# Antibody variants against protein YebF

The target is protein YebF from Enterobacterales: MKKFILLTLLCFPGIALSATKTPSQKALDYCATVDSWAAQKVIDAELRKGKELDREKATASLINRTKLVSGKNAIQLGEWGQLYTQTIEVSVPYIDNQKKPMRLIVSSIISAEECSLTEPAYVDMTLGDYTSHQK

The starting antibody Fv, numbered sequentially along each chain, is: VH: QVQLVQSGAEVKKPGSSVKVSCKASGYISLRDGAHWVRQAPGQGLEWIGYIHHILDKTEYNQKFKDKATITADESTNTAYMELSSLRSEDTAVYYCARLGFIDHYWGQGTLVTVSS VL: DIQMTQSPSTLSASVGDRVTITCSASSSLELLHWYQQKPGKAPKLLIYTIDKLESGVPARFSGSGSGTEFTLTISSLQPDDFATYYCHQNIFLPYTFGQGTKVEVK

Co-folded model of the target and the binder:
């Protein structure tokens, strides 16, 4: 009796929040996309090394985003707001489609205002070509 | 290379308005921050305001809130600033910029001259 | 608003001189940036987050400071360094710049 009246109001029609993201959540989600400047900056860094990468086919996905805290308190920075540590995977195909895509693991501090408040740290974690020799 | 390319110089009469455009080329999106800065002749730099399209947020320096209107068109990666009720003291170079926490890019500037 | 006051406003120097420009903020700042601007050109970022050199900036430039007091140093002035320098804060709205320091030929 006590639980269902409250749950009915919150879970289905009253909560409807499952259908709509806040502007801040949209901005954080954007920071995990390939279009974010952090992802694009690391792709550009590899292109400047002479890698023949197809930037237009690059993709990204979120590995982890963790709120930055000091003890129990959230870390906020002026107008930049709540800070997070974010790690994403960026996959960048080569123009030569016989090569395995480059796999970059990218980590930085972000907020809803900015997709990287630190220089994005990244490593190349591309798996070797373990399957091409079976032909 | 990343470039912010602004519309050309304008000569305007007092009381009119002007709309300056700023288009990003290269890999940088203006959707997550486009700023406007002015520099009057022989003077320093003044921040006018910015738009963050994804946050649905526009902020103005109080000095310019009744003078400038900042908008963006995400489909063309272009930001705009309109200056209204122009006066001679509005004569300046107007820069668009991406003033991220560490990632800074500037347009070439647009000279707006207001004279009778 | 956070006011940023640079000192000196104008500085006459010779090639090879050590140049020091200071920036005082009206409130404590976690970080601050430095720009160089030459006539007819947009500002160019030199130093970000107090002491980090932007890519392509010569090692003779350095930044330091904390709280309300910040310094830009050019260890040995070169001909390309005659310009106007601005400190900039982007932590609190409205974003503000120092009034500028013009470094000119002695």
């Amino acid at each position: 009796m006590k639980k269902f009246i409250l749950l009915t109001l919150l879970c289905f029609p009253g909560i409807a929040l499952s259908a709509t993201k806040t502007p801040s959540q949209k901005a954080l989600d954007y920071c995990a996309t390939v279009d974010s400047w952090a992802a694009q900056k690391v792709i550009d860094a590899e292109l400047r090394k002479g890698k023949e990468l197809d930037r237009e086919k690059a993709t990204a996905s979120l590995i982890n985003r963790t709120k930055l805290v000091s003890g129990k308190n959230a870390i906020q920075l002026g107008e930049w707001g709540q800070l997070y540590t974010q790690t994403i995977e960026v996959s960048v195909p080569y123009i030569d489609n016989q090569k395995k895509p480059m796999r970059l693991i990218v980590s930085s501090i972000i907020s809803a205002e900015e997709c990287s408040l630190t220089e994005p740290a990244y490593v190349d974690m591309t798996l070797g070509d373990y399957t091409s020799h079976q032909k | 290379q990343v470039q912010l390319v602004q519309s050309g110089a304008e000569v305007k009469k007092p009381g009119s308005s002007v709309k300056v455009s700023c288009k990003a080329s290269g890999y940088i999106s203006l959707r997550d921050g486009a700023h406007w800065v002015r520099q009057a002749p022989g003077q320093g730099l003044e921040w006018i305001g910015y738009i963050h399209h994804i946050l649905d947020k526009t902020e103005y320096n109080q000095k310019f809130k009744d003078k400038a209107t900042i908008t963006a068109d995400e489909s063309t990666n272009t930001a705009y600033m309109e200056l209204s009720s122009l006066r001679s003291e509005d004569t300046a170079v107007y820069y668009c910029a991406r003033l991220g926490f560490i990632d800074h890019y500037w347009g070439q500037g647009t000279l707006v001259t207001v004279s009778s | 608003d956070i006011q940023m006051t640079q000192s000196p406003s104008t500085l006459s120097a010779s090639v090879g001189d050590r140049v020091t420009i200071t920036c005082s903020a009206s409130s404590s700042l976690e970080l601050l940036h430095w720009y160089q601007q030459k006539p007819g050109k947009a500002p160019k970022l030199l130093i970000y987050t107090i002491d980090k050199l932007e890519s392509g900036v010569p090692a003779r430039f350095s930044g330091s400071g904390s709280g309300t007091e910040f310094t830009l140093t050019i260890s040995s002035l070169q001909p390309d360094d005659f310009a106007t320098y601005y400190c900039h804060q982007n932590i609190f709205l409205p974003y503000t710049f120092g009034q500028g320091t013009k470094v000119e030929v002695k």

All structures and changes in binding described here are predicted by computation, not measured.

Variant 1. With heavy Y27I+K57Y, the binder is predicted to hold the target far less firmly. Heavy Y27, in CDR-H1, rests against target Q40 and D44, whereas isoleucine only grazes target Q40 and R55. In CDR-H2, heavy K57 forms a salt bridge with target E113, and the uncharged tyrosine finds no lasting partner. Heavy L55 also loses target A112. Either substitution could be responsible, and the starting design remains the current lead.

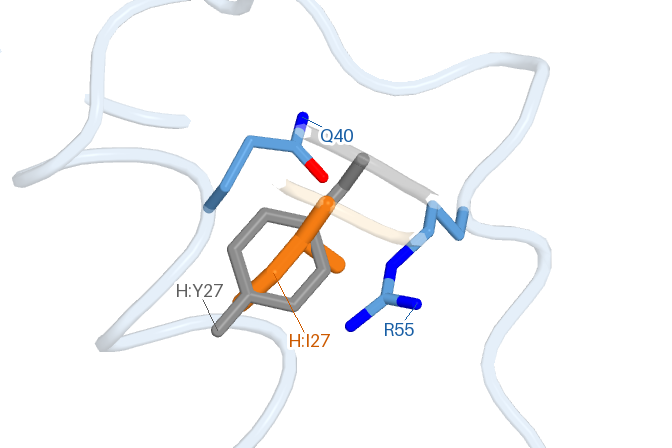
Heavy Y27I near target Q40 and R55, with the old binder laid onto the new pose, the old side chain in gray, the new one in orange and target residues in blue. Dashes in these pictures mark polar contacts in a single prediction; the discussion ignores those that don't recur across predictions.

Variant 2. There is reason to expect that heavy D32E+L99W makes binding neither stronger nor weaker. Heavy D32, in CDR-H1, lies against target Y30. The longer glutamate keeps that contact, reaches target W37, and hydrogen-bonds to Y30 and the W37 backbone. Heavy 99, in CDR-H3, only brushes target W80 as either residue. The added hydrogen bonds bring no evident gain, perhaps because polar groups give up water to form them. The current lead stays.

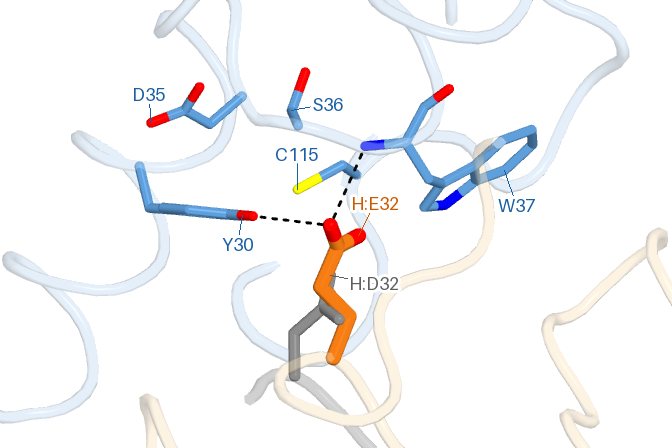
Heavy D32E with target Y30, W37 and their neighbors.

Variant 3. Once heavy D103G+light L93P is in place, the modelled binder binds about as before. Glycine gives up most of the contact that heavy D103, in CDR-H3, makes with target W37. Proline at light 93, in CDR-L3, sits against target E79 as leucine does, while heavy E59 comes close to that same negative charge. Neither original side chain seems essential, and the current lead is unchanged.

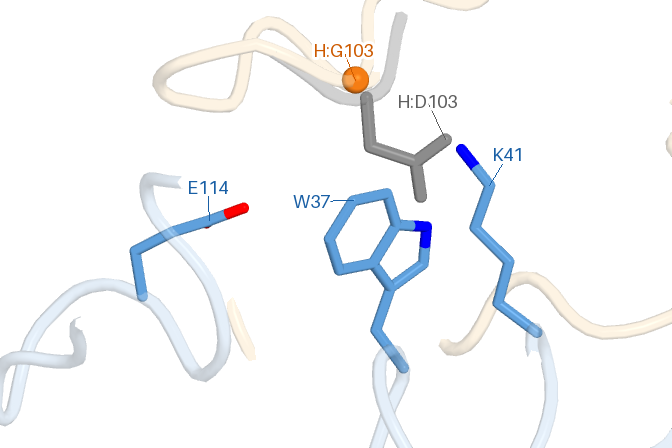
Heavy D103G beside target W37, K41 and E114.

Variant 4. With heavy R98H+light E30D, the binder is predicted to hold the target about as firmly. Heavy R98, in CDR-H3, forms a salt bridge with target E114. Histidine loses it but settles against target W37, so a ring contact may be compensating for the charge pair. Light 30, in CDR-L1, touches target L77 with either acidic side chain. Neither substitution is kept.

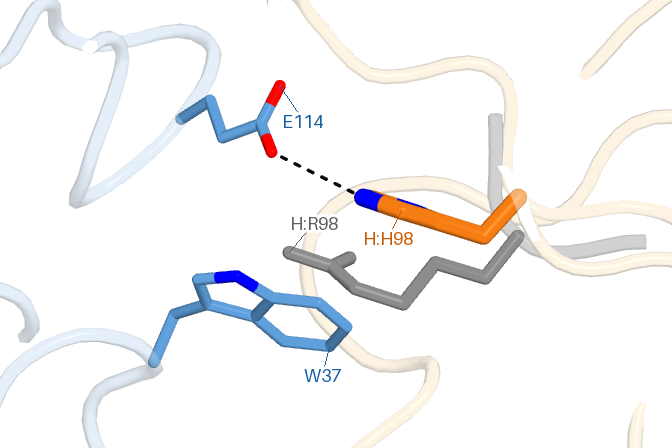
Heavy R98H with target W37 and E114.

Variant 5. Heavy D56E+I102V is expected to make binding stronger. Heavy D56, in CDR-H2, has no persistent target contact, and glutamate just reaches target P23 and K26. In CDR-H3, heavy I102 lies against target W37, L117 and T118, while the smaller valine keeps W37 and T118 and trades L117 for E119. Heavy D103 also ends up near the like charge of target E114. These modest shifts do not clearly explain the gain. The pair is carried forward as the current lead.

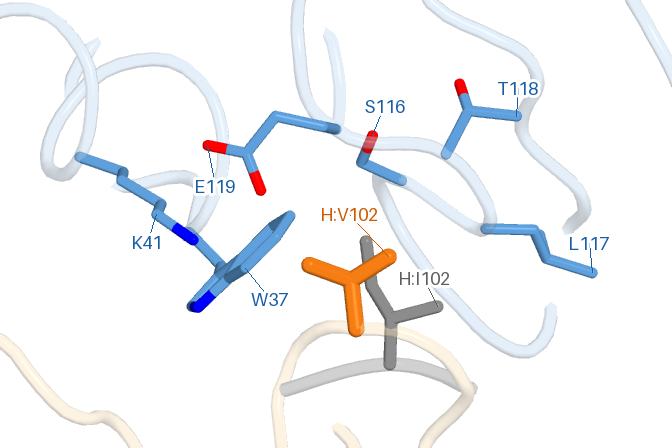
Heavy I102V among target W37, L117, T118 and E119.

Variant 6. Once heavy H52V+V102H is introduced, the binder is predicted to bind far more loosely. Heavy H52, in CDR-H2, presses against target E113 and hydrogen-bonds to its backbone. Valine has no side-chain donor and hardly reaches that residue. Histidine at heavy 102 hydrogen-bonds to the target L117 backbone but leaves W37, and heavy D32 loses target Y30. These losses apparently outweigh the new polar contacts, which include a salt bridge from heavy K57 to target E79. The current lead stands.

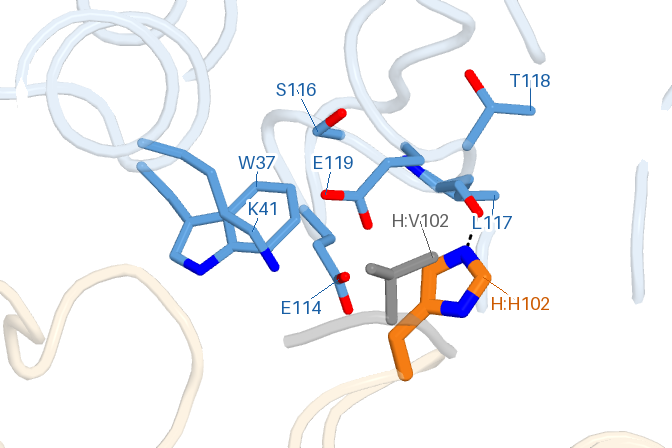
Heavy V102H with target W37, L117 and T118.

Variant 7. With heavy I54L+F101I, the binder is predicted to hold the target more firmly. In CDR-H2, heavy I54 lies along a target helix at K26, A27 and Y30, and leucine keeps only the last two. In CDR-H3, isoleucine retains the contacts of heavy F101 with target W80 and L117 but drops L77. Heavy V102 trades target E119 for L117, light Y95 gains target E79, and heavy D32 loses target Y30. A smaller residue at heavy 101 may let its neighbors seat better, though neither substitution is tested alone. This becomes the current lead.

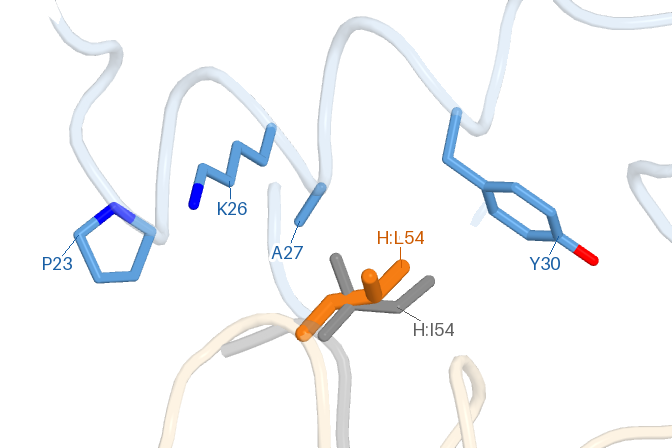
Heavy I54L against target P23, K26, A27 and Y30.

Variant 8. There is reason to expect that heavy Y27N+R98L makes binding weaker. In the current lead, heavy Y27 touches target W37 and Q40, and the smaller asparagine keeps only Q40. Leucine at heavy 98 gives up the salt bridge to target E114 and, unlike the earlier histidine, finds nothing in exchange. Both losses are plausible causes, and neither substitution is kept.

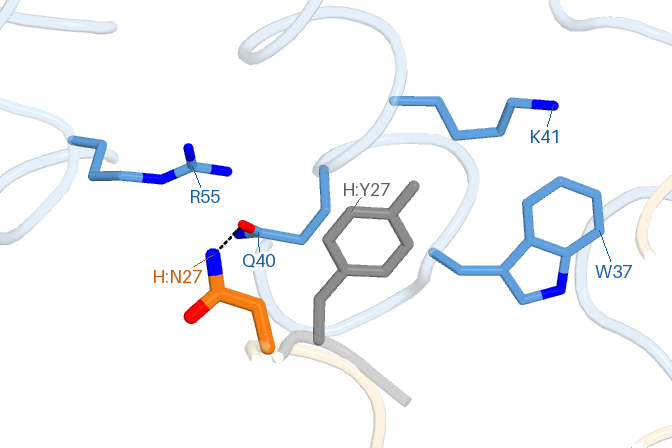
Heavy Y27N near target W37, Q40, K41 and R55.

Variant 9. Once heavy V102W+light Y95R is in place, the modelled binder binds more loosely. Tryptophan spreads across target K41 and S116 through P120, with hydrogen bonds to the S116 and T118 backbone, but lacks valine's contact with W37. In CDR-L3, arginine turns the contact between light Y95 and target E79 into a salt bridge and also touches target W80. The richer contacts do not explain the outcome, although accommodating a bulky ring or burying a charge could carry a cost. The current lead stays.

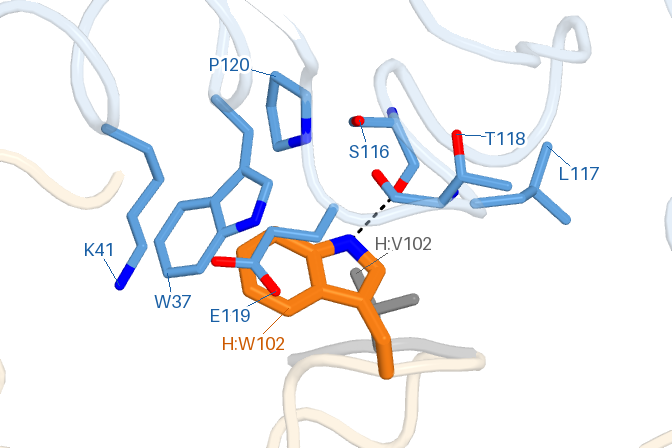
Heavy V102W with target W37, K41 and S116 through P120.

Variant 10. With heavy L54I+D103F, the binder is predicted to hold the target more firmly. Restoring isoleucine at heavy 54 recovers target K26, and heavy D32 regains target Y30. At heavy 103, phenylalanine sacrifices the salt bridge that aspartate makes with target K41 in the current lead, but puts an aromatic ring against target W37. Since opposite swaps at heavy 54 both accompany predicted gains, the CDR-H3 substitutions are the likelier contributors. This variant becomes the current lead.

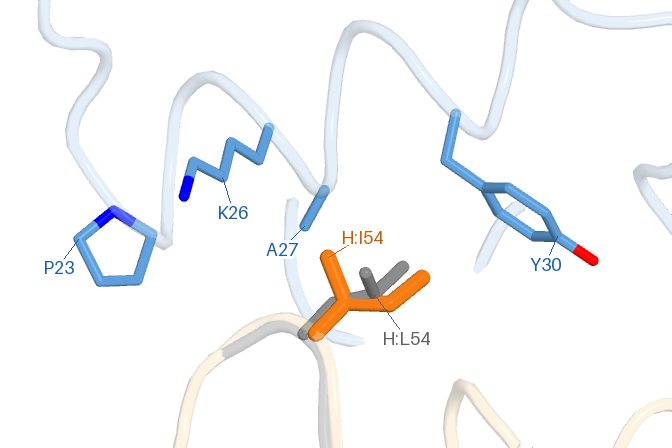
Heavy L54I beside target P23, K26, A27 and Y30.

Variant 11. Heavy R98Y+light L93K is expected to make binding weaker. Tyrosine loses the salt bridge to target E114 and makes no stable contact of its own. Lysine at light 93 lies against target E79, as leucine does, without forming the salt bridge their charges might suggest. Heavy V102 also loses target W37 and L117, and fresh contacts from heavy L99 and H104 apparently fail to compensate. The current lead is retained.

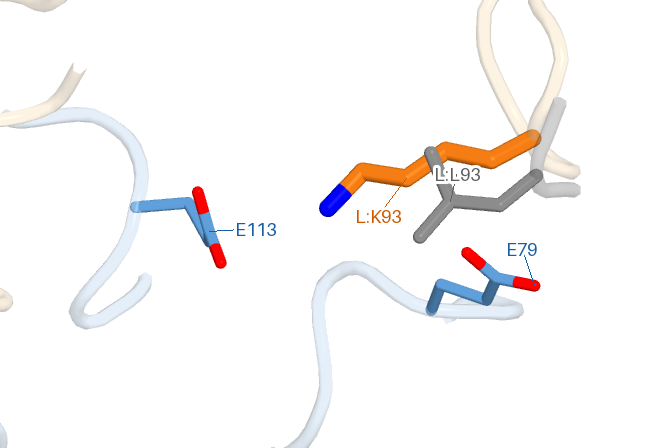
Light L93K with target E79 and E113.

Variant 12. Once heavy L99I+light F92L is introduced, the binder is predicted to bind about as before. Heavy 99 still only skims target W80, in keeping with a peripheral role. Light F92, in CDR-L3, covers target G78, whereas leucine makes only glancing contact with G78 and E79. The ring therefore seems dispensable when another hydrophobic residue replaces it. The current lead does not change.

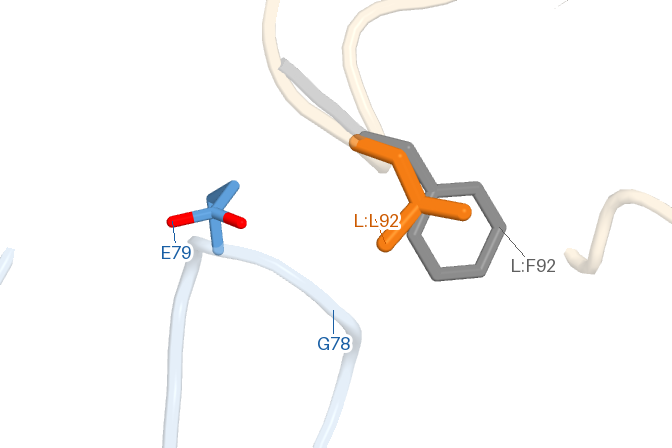
Light F92L next to target G78 and E79.

Variant 13. With heavy G100V+F103L, the modelled binder holds the target less firmly. Heavy G100, in CDR-H3, is only lightly in touch with target W80, and valine instead sets a nonpolar side chain against the charged target E114. Leucine at heavy 103 still meets target W37 but offers no aromatic face. Lost loop flexibility, a poor partner for E114 or the missing ring could each contribute. Neither substitution is carried forward.

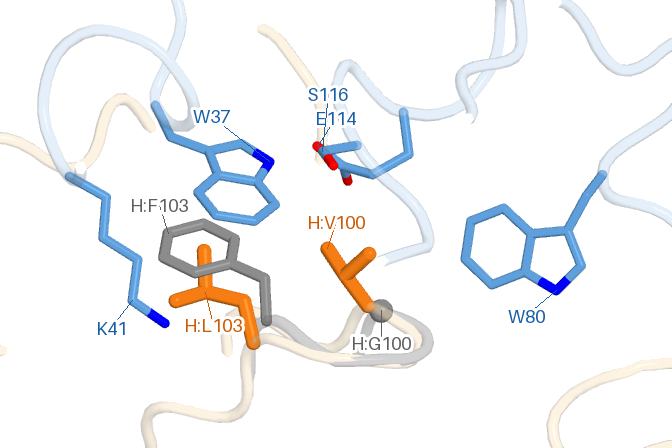
Heavy G100V+F103L with target W37, W80 and E114.

Variant 14. There is reason to expect that heavy R98Y+light L93M makes binding much weaker. Tyrosine again abandons target E114, and heavy V102 again loses target W37 and L117. New backbone hydrogen bonds from heavy G100 and I101 to target E114 do not appear to replace the salt bridge. Methionine keeps the contact of light 93 with target E79. Only that position differs from variant 11, so lysine may suit the acidic neighbor better than methionine does. The current lead stays.

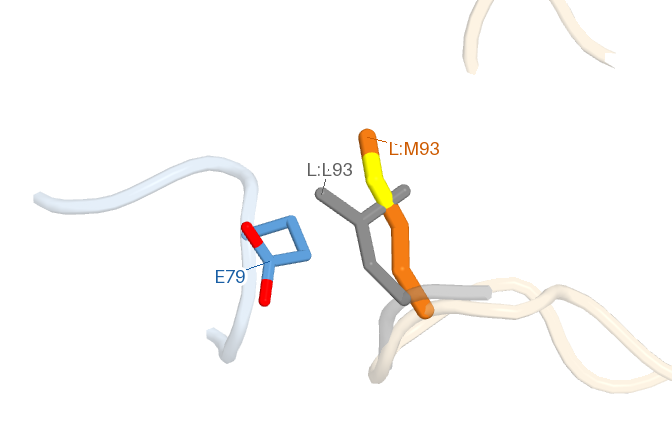
Light L93M against target E79.

Variant 15. Once heavy S29D+R98F is in place, the binder is predicted to bind far more loosely. Heavy 29, in CDR-H1, only grazes target Y30 as either residue. Phenylalanine at heavy 98 forfeits the salt bridge to target E114 and gains no steady partner. Heavy D32 loses target Y30 and heavy V102 loses target W37, although heavy R31 gains a salt bridge to target D35. The resemblance to the tyrosine variants points toward heavy 98 as the cause, without excluding heavy 29. The current lead stands.

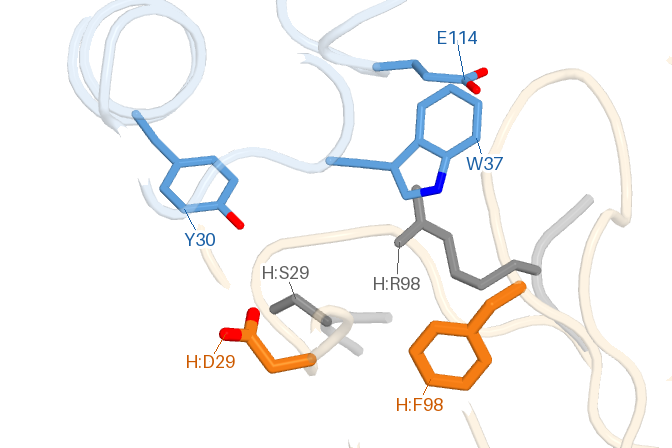
Heavy S29D+R98F with target Y30, W37 and E114.

Variant 16. With heavy I101M+light F92D, the binder is predicted to hold the target far less firmly. Methionine keeps target W80 and adds a backbone hydrogen bond to target E114, but loses isoleucine's contact with L117. Aspartate at light 92 leaves target G78 and sits at the edge of E79, where like charges may repel. Heavy L55 also loses target S24. The two substitutions cannot be separated, and neither is kept.

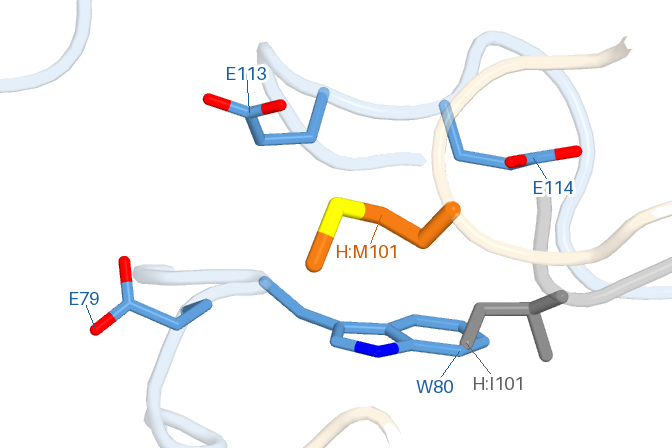
Heavy I101M with target E79, W80, E113 and E114, the old binder laid onto the new pose.

The best design overall is variant 10, which carries heavy D56E+F101I+I102V+D103F and the original light chain. Its interface is modelled with confidence, and its predicted binding is far stronger than that of the starting design.

Its sequence is: VH: QVQLVQSGAEVKKPGSSVKVSCKASGYISLRDGAHWVRQAPGQGLEWIGYIHHILEKTEYNQKFKDKATITADESTNTAYMELSSLRSEDTAVYYCARLGIVFHYWGQGTLVTVSS VL: DIQMTQSPSTLSASVGDRVTITCSASSSLELLHWYQQKPGKAPKLLIYTIDKLESGVPARFSGSGSGTEFTLTISSLQPDDFATYYCHQNIFLPYTFGQGTKVEVK

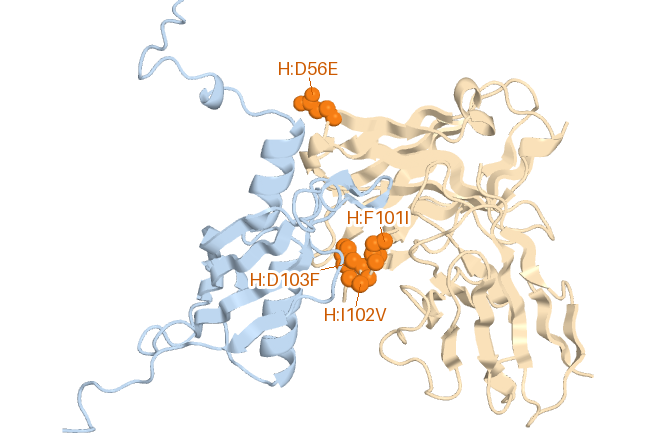
The final complex, with the target in pale blue, the binder in pale orange and side chains that differ from the start as orange spheres.

Against YebF, the predictions favor a hydrophobic CDR-H3 supported by well-placed polar contacts, though paired substitutions make each single preference an inference. Compact, branched side chains at heavy 101 and 102 cover target W80, L117, T118 and W37, and an aromatic ring at heavy 103 meets W37. For the acidic target pair E113 and E114, the predictions favor keeping heavy K57 and R98 as salt-bridge partners, with heavy Y50 and H52 as hydrogen-bond donors. Histidine is the only replacement tried at heavy 98 that preserves predicted binding, possibly through its contact with target W37.

Around this center, the favored design has aliphatic residues at heavy 54 and 55 along the target helix from S24 to Y30, glutamate at heavy 56 by target P23, and tyrosine at heavy 27 against target Q40, K41 and D44. Light N90 and I91 make backbone hydrogen bonds with target W80 and E79, beside a hydrophobic residue at light 92. Heavy 99 appears tolerant of different hydrophobic side chains.

The predictions argue against leucine, tyrosine or phenylalanine at heavy 98, rings at heavy 102, smaller residues at heavy 27, and removal of heavy H52 or K57. With less certainty, they also disfavor valine at heavy 100, methionine at heavy 101 and an acid at light 92. Extra hydrogen bonds or salt bridges are not enough to improve predicted binding, especially when they displace existing contacts.